Interviewer: The target is the transcriptional regulator MraZ from Parvularcula.

Target sequence: MATVEGQVTERGDLRAAARFTGRFPGKLDTKSRVVIPTEFRQQLVAPEVYAFPSLTEDVLQLGTAEMLADLLEAIAGQDVYDEDRWLIEEEITAGVLRLAIDETGRVSLPKNLREHAKLSGPVGFAGRGRHFILADAAWLEARRLKARQAAGRHAETLRARSLPSVQSGRKS

Starting minibinder: SLKEELERMLKIVEREIDRAKDEIIEIQASGDKSPENARREEELFAILKVLFPIESRLDAMIEAAQ

This is the structural model for those sequences.
Amino acid sequence: MATVEGQVTERGDLRAAARFTGRFPGKLDTKSRVVIPTEFRQQLVAPEVYAFPSLTEDVLQLGTAEMLADLLEAIAGQDVYDEDRWLIEEEITAGVLRLAIDETGRVSLPKNLREHAKLSGPVGFAGRGRHFILADAAWLEARRLKARQAAGRHAETLRARSLPSVQSGRKS
Amino acid sequence: SLKEELERMLKIVEREIDRAKDEIIEIQASGDKSPENARREEELFAILKVLFPIESRLDAMIEAAQ
């Protein structure tokens, strides 16, 4: 079974490890709220979500308290100098906000988060496995286009490696 | 009218929700993890758990009103 998320095993397993997949459109309303997609909301164990500005992208990273713990653990377990690791952990910890989700699945986004991700109207949500992101709709579309272009390049490279005739086609 | 009174009640509830949300963010932005701030933050989340259903019911009643 090549199911990546383990979704074919047990529902209890899915609840023990939140999984966020798929892309969903959304909108930042006039009160600076967004509606969490129902599929993502179902993976949250409480009417709250943890959010922080991505350190490397103009997106917000959202998820459970477990997501934050997993992120910090992954940083601690890698080839990062202790000093750099400590700085990264400090920046994430300082930037994380716990946000309440209302009865209709809406979350109010504080100004600093909206400014980081440059959110003003149309937005999008994308799952990233153990967490999801919230970004400007145009940003997400541009990233989709880049991913499609990169997949095309890799498909060509993989095809060339798989066919020994790449070298023989030169000369025959 | 009933709709107007419901809308007035909704504005009051929304104001209290906004105050709670603002205070939560202020506590979090302070970086102060004192026991007092932790207790206050949990109180505010509990307040929101009460106010959100009230807001939702008022919204539904206003939608039903002519």

Designer: Every structure and binding effect here is a computed prediction, and none is measured.

Interviewer: What does F to Y at position 52 do?

Designer: Predicted binding is sharply reduced. The binder's F52, in helix 2, packs against the target's A100, I101 and D102. Tyrosine adds only a hydroxyl, which may be hard to fit or bury there, but the variant has no reliable pose to confirm that.

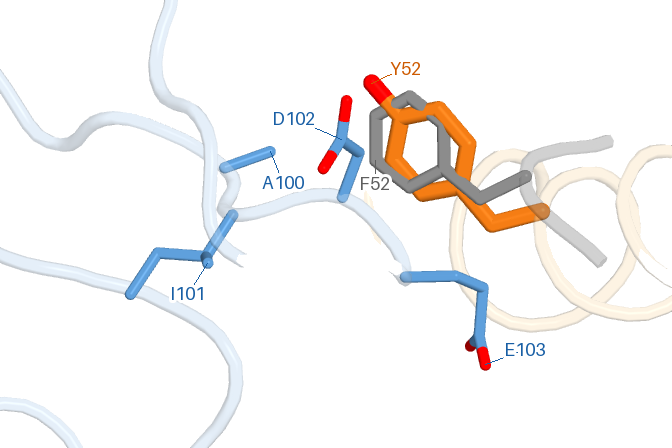
F to Y at position 52 near the target's A100 to E103, with the old side chain gray, the new one orange and target residues blue. Dashes in these pictures mark polar contacts in a single prediction; the text goes by what most predictions agree on, which may be fewer bonds.

Interviewer: Back on the starting design, what about E to P at position 14, K to A at 21, F to I at 52 and E to F at 55?

Designer: Computed binding goes far down, with no dependable pose. The binder gives up E14's salt bridge to the target's K31, K21's hydrogen bond to the target's S108, and the ring at 52. Proline may also disrupt helix 1, but no single change can be blamed.

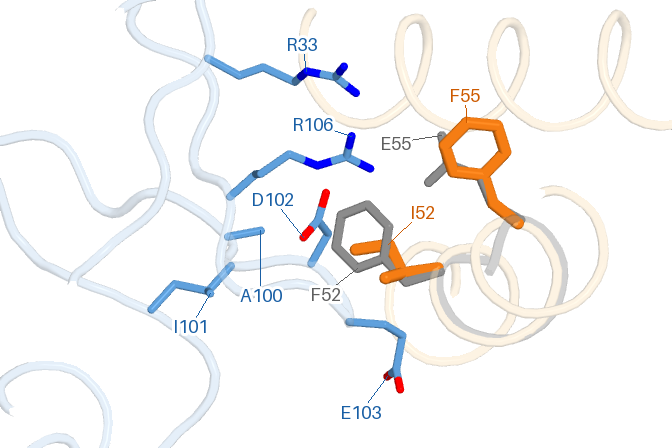
F to I at position 52 and E to F at 55, overlaid on the earlier pose, near the target's R33, A100 to E103 and R106.

Interviewer: And F to L at position 45?

Designer: The calculation strongly disfavors it and cannot place the binder confidently. F45, in the binder's helix 2, lies against the target's R98, L99 and A100. Leucine is also hydrophobic, so the ring's broad, flat face probably matters.

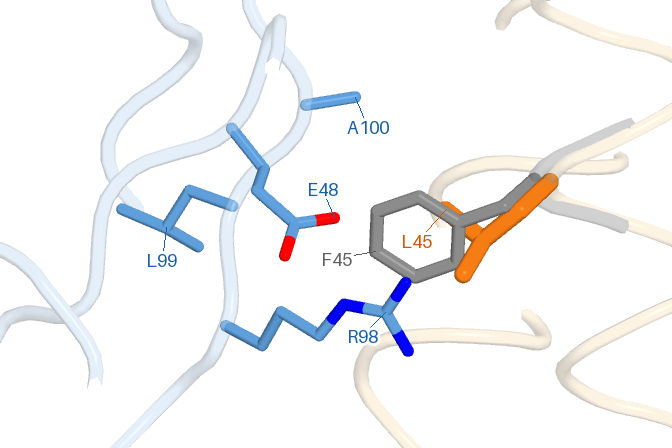
F to L at position 45, overlaid on the earlier pose, beside the target's E48 and R98 to A100.

Interviewer: Suppose we combine K to R at position 21, I to Y at 24, I to L at 25 and P to T at 53?

Designer: That underperforms badly in silico. Originally the binder's K21 meets the target's S108, I24 grazes R98, I25 rests on P110 and P53 on E103. Reshaping them together may spoil the fit, though without a trustworthy pose the cause stays open.

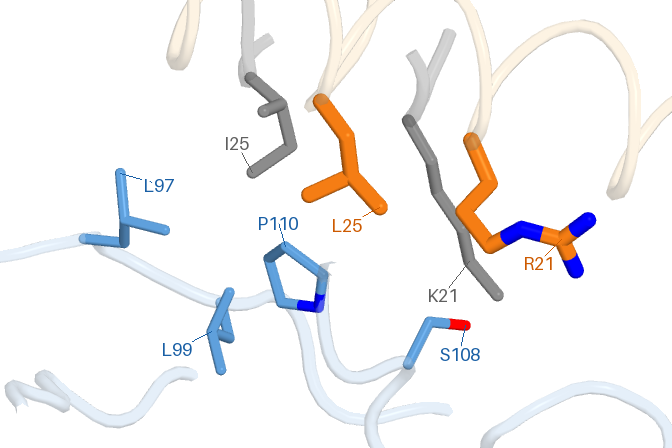
I to L at position 25 and K to R at 21, near the target's L97, L99, S108 and P110.

Interviewer: How about E to A at position 14, I to M at 25, E to D at 41 and E to R at 55?

Designer: Predicted binding is greatly reduced, and no convincing pose emerges. Alanine cannot pair with the target's K31, and the binder's acid facing the target's R98 gets shorter. Arginine at 55 might suit the target's nearby D102, but any benefit is hidden in the combination.

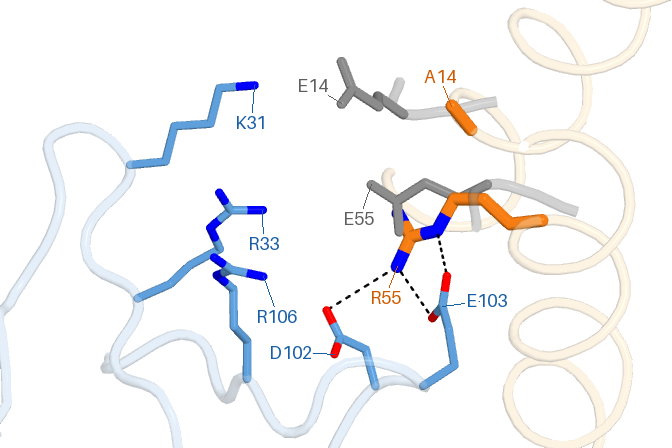
E to R at position 55 and E to A at 14, with the target's K31, R33, D102, E103 and R106.

Interviewer: What happens with A to M at position 29?

Designer: Computed binding goes up, making this the best design so far. The binder's A29, in helix 1, has no lasting contact, whereas methionine just reaches the target's L97 and N112. Its flexible, nonpolar chain probably extends the interface, although such light contact is a thin explanation.

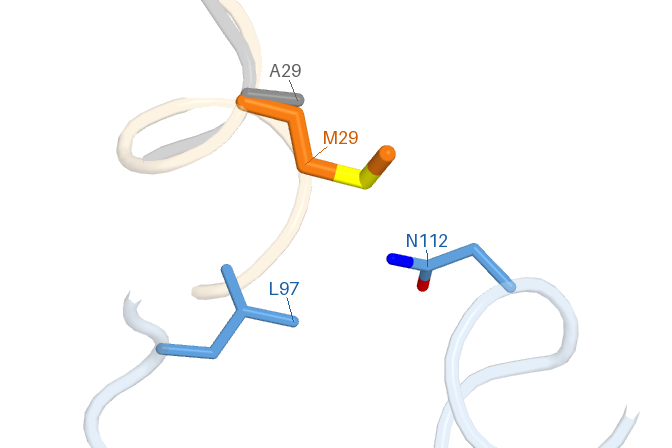
A to M at position 29, beside the target's L97 and N112.

Interviewer: With M29 in place, what about E to D at position 14?

Designer: Predicted binding is essentially unchanged, so E14 stays. The shorter acid only brushes the target's K31 instead of forming a salt bridge, suggesting that this pairing contributes little here.

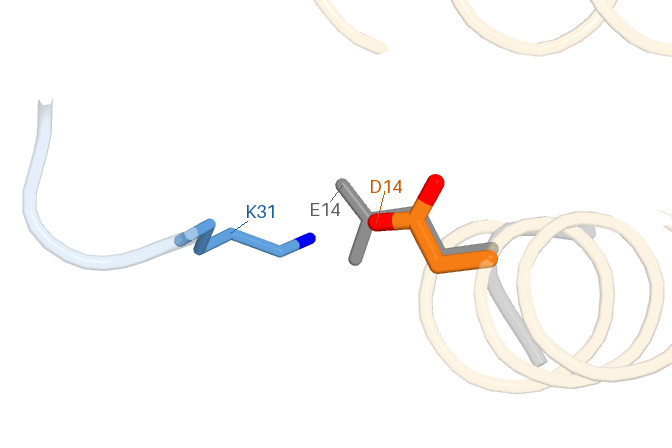
E to D at position 14, opposite the target's K31.

Interviewer: How do K to Y at position 21, M to R at 29, K to L at 33 and F to Y at 52 fare together?

Designer: They are heavily disfavored by the calculation. The binder's Y21 packs on the target's L99, S108 and P110, and its R29 hydrogen-bonds to N112. However, its loop residue 33 loses a faint contact with the target's T93, and Y52 no longer packs on A100. Tyrosine at 52 is a suspect, given its effect alone.

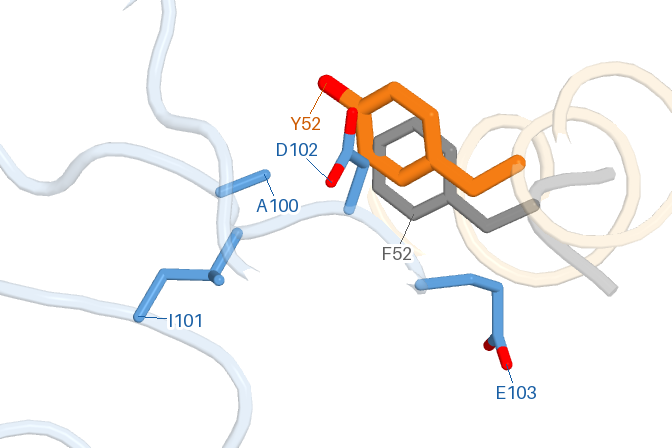
F to Y at position 52, with the target's A100 to E103.

Interviewer: What does I to R at position 24 bring?

Designer: Computed binding goes down. Where isoleucine only grazes the target's R98, arginine bonds to that residue's backbone and forms a salt bridge with the target's E48, but also puts positive charge beside R98. The binder's E42 and F45 lose their R98 contacts, F45 shifts toward the target's P47 and E48, and the binder's Q28 leaves L97. The new bonds seem not to repay the disruption.

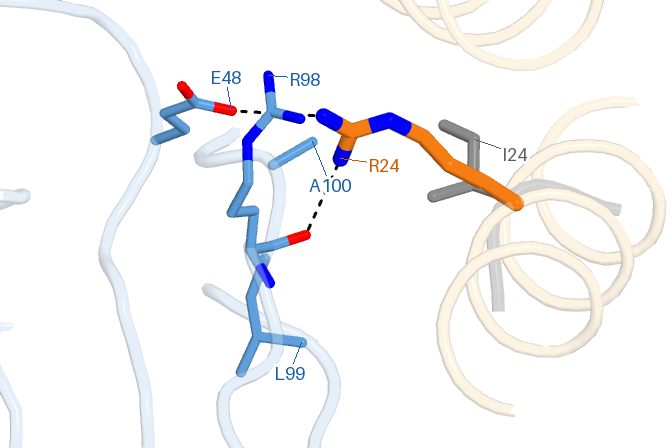
I to R at position 24, among the target's E48 and R98 to A100.

Interviewer: And L to N at position 48?

Designer: It underperforms in silico. The binder's L48, in helix 2, lightly touches the target's A100, and asparagine loses that contact. Being polar and a poorer helix former, it may also weaken the binder's own structure.

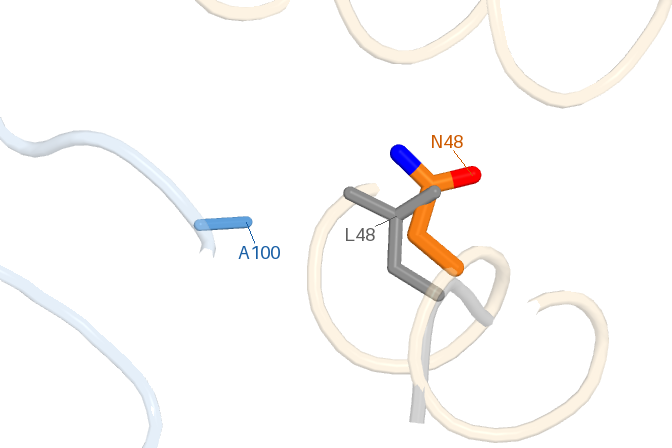
L to N at position 48, near the target's A100.

Interviewer: What about E to P at position 42?

Designer: Predicted binding is reduced. The binder loses E42's salt bridge to the target's R98, and proline may distort helix 2. Closer packing of the binder's M29 on the target's N112 apparently does not compensate.

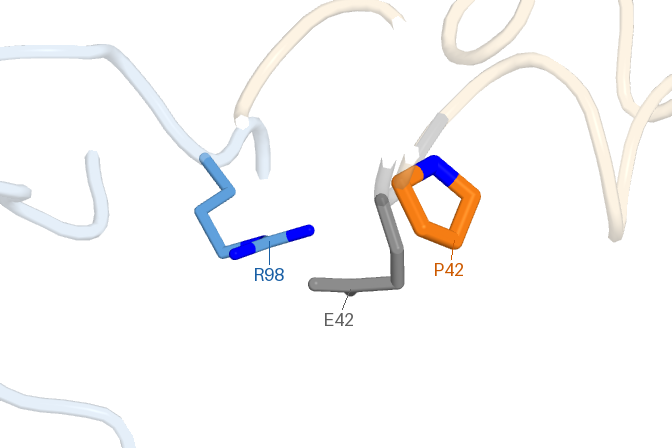
E to P at position 42, next to the target's R98.

Interviewer: Take K to E at position 21, I to N at 25, E to L at 41 and A to E at 60.

Designer: The calculation disfavors that set. The binder's E21 loses the hydrogen bond to the target's S108, and L41 cannot form the salt bridge to R98. Its N25 still meets the target's P110, but offers a polar group to a nonpolar ring, while position 60 stays out of contact. Their separate effects are unknown.

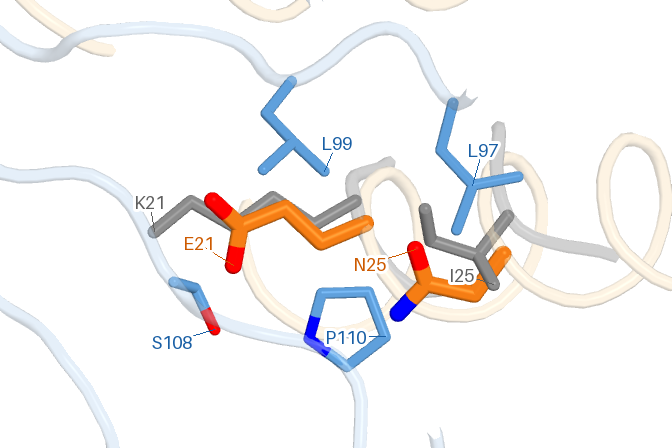
I to N at position 25 and K to E at 21, near the target's L97, L99, S108 and P110.

Interviewer: What does F to L at position 45 do in the design carrying M29?

Designer: Computed binding goes steeply down again, with no credible pose. The binder's F45 covers the target's R98 and A100 here, and leucine seems too small or wrongly shaped to replace it.

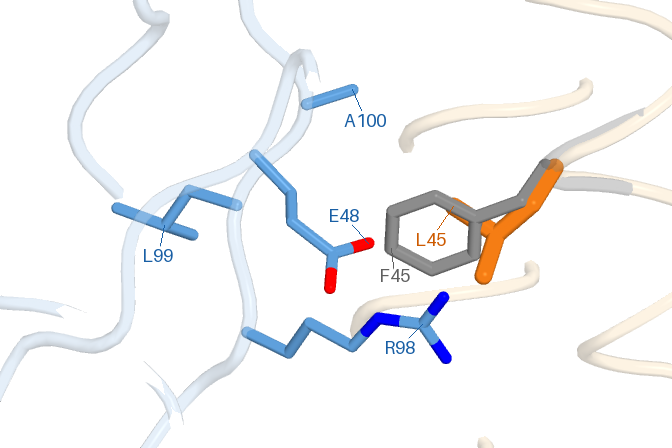
F to L at position 45, superimposed on the earlier pose, with the target's E48 and R98 to A100.

Interviewer: And E to K at position 41?

Designer: That variant underperforms by a wide margin in silico and has no settled pose. The binder's E41 forms a salt bridge with the target's R98, so lysine probably turns attraction into repulsion.

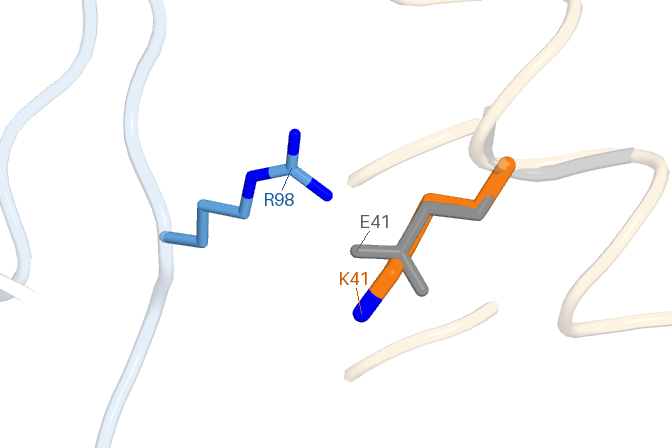
E to K at position 41, overlaid on the earlier pose, by the target's R98.

Interviewer: What comes of E to D at position 14, K to H at 21, S to Y at 56 and D to E at 59?

Designer: Predicted binding is improved, and this becomes the best design so far. In helix 1, the binder's D14 pairs with the target's K31, while H21 bonds to the S108 backbone and extends its packing to P110. In helix 2, Y56 covers the target's T104 as well as E103, and the longer E59 reaches R106 for a new salt bridge. The binder's E55 also pairs with the target's R33, and M29 settles on N112. Broader packing and charge pairing plausibly help, but no change earns the credit alone.

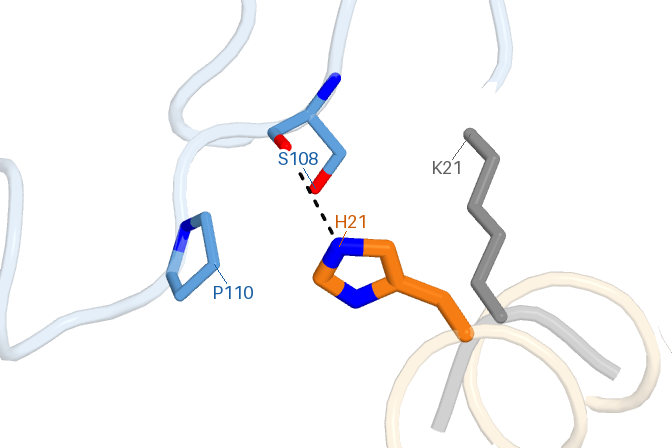
K to H at position 21, against the target's S108 and P110.

Interviewer: From there, what about D to E at position 14, I to H at 25, E to D at 41 and E to D at 59?

Designer: Computed binding goes down substantially. The binder's salt bridges to the target's K31 and R106 from positions 14 and 59 disappear, although D41 keeps its bridge to R98. The binder's H25 packs on the target's S108 and P110, but is more polar than isoleucine. Lost charge pairs and altered packing could both contribute.

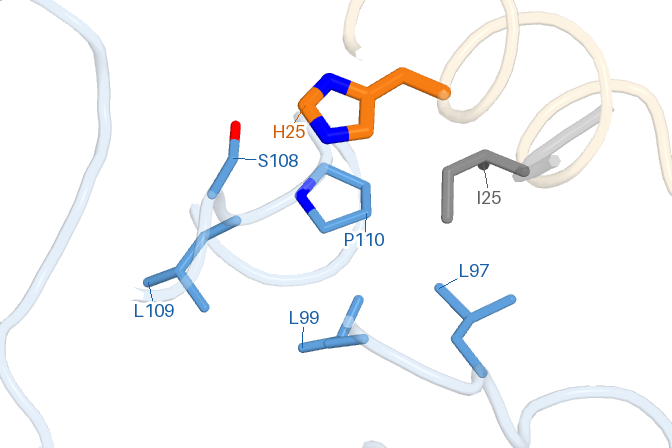
I to H at position 25, near the target's L97, L99 and S108 to P110.

Interviewer: And H to E at position 21, M to A at 29, Y to K at 56 and E to D at 59?

Designer: The calculation strongly disfavors them. The binder's E21 hydrogen-bonds to the target's S108 but loses histidine's packing, and A29 falls short of N112. Its K56 still lies on the target's E103 and T104, while neither D59 nor E55 pairs with R106. These losses probably add up.

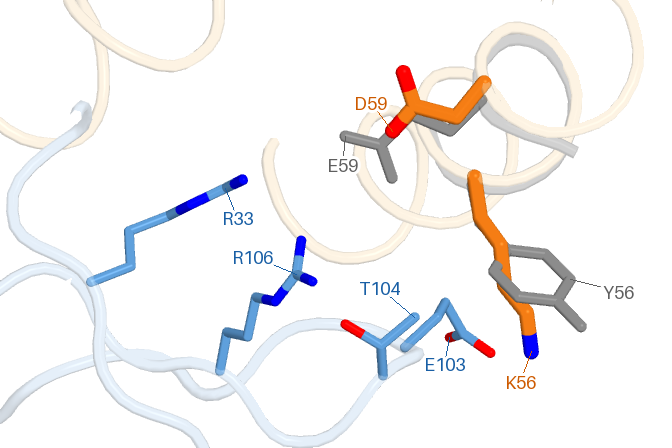
Y to K at position 56 and E to D at 59, with the target's R33, E103, T104 and R106.

Interviewer: What does M to E at position 9 do?

Designer: Computed binding holds about level, and the change is not kept. Neither side chain at this helix 1 position makes steady contact with the target, which may explain why the added charge is tolerated.

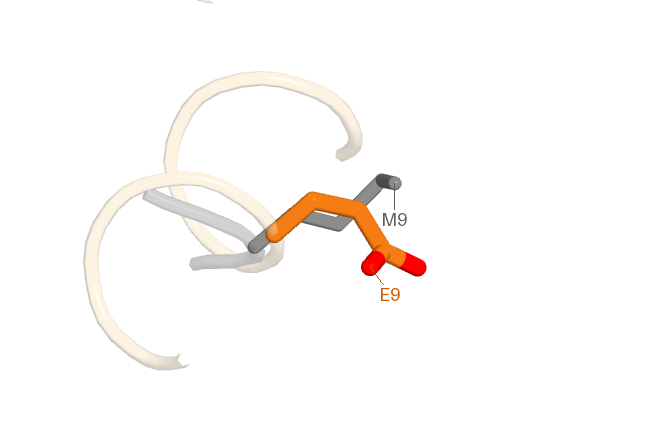
M to E at position 9, with no target residue close enough to draw.

Interviewer: And V to T at position 13?

Designer: It performs about the same in silico, so V13 stays. Threonine resembles valine in shape, and neither engages the target from this part of helix 1.

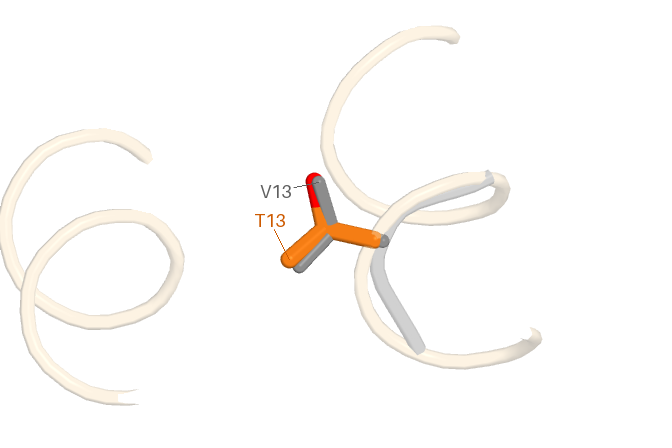
V to T at position 13, with no target residue near enough to show.

Interviewer: Which design is best overall?

Designer: The one carrying D14, H21, M29, Y56 and E59. Its predicted binding is greatly improved over the start, and its modelled interface is confident.

Final sequence: SLKEELERMLKIVDREIDRAHDEIIEIQMSGDKSPENARREEELFAILKVLFPIEYRLEAMIEAAQ

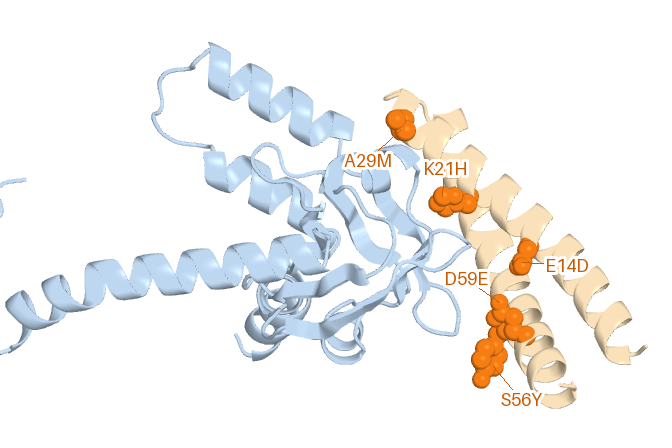
The whole final complex, with the target pale blue, the binder pale orange and side chains that differ from the start as orange spheres.

Interviewer: So what does this target want from a binder?

Designer: The predictions favor phenylalanines at binder positions 45 and 52, covering the target's stretch from R98 to D102, with nonpolar L48 nearby. They also favor acids at binder positions 41 and 42 facing the target's R98, and methionine at 29 reaching toward N112.

With evidence only from combined changes, they favor the binder's H21 and I25 against the target's S108 and P110, P53 and Y56 over E103 and T104, and glutamates at 55 and 59 toward R33 and R106. The binder's Q28 bonds to the target's R98 backbone but is never varied, and either acid seems acceptable at 14.

The calculations argue against leucine at binder position 45, tyrosine at 52, asparagine at 48, proline at 42, and positive charge at 24 or 41, close to the target's R98.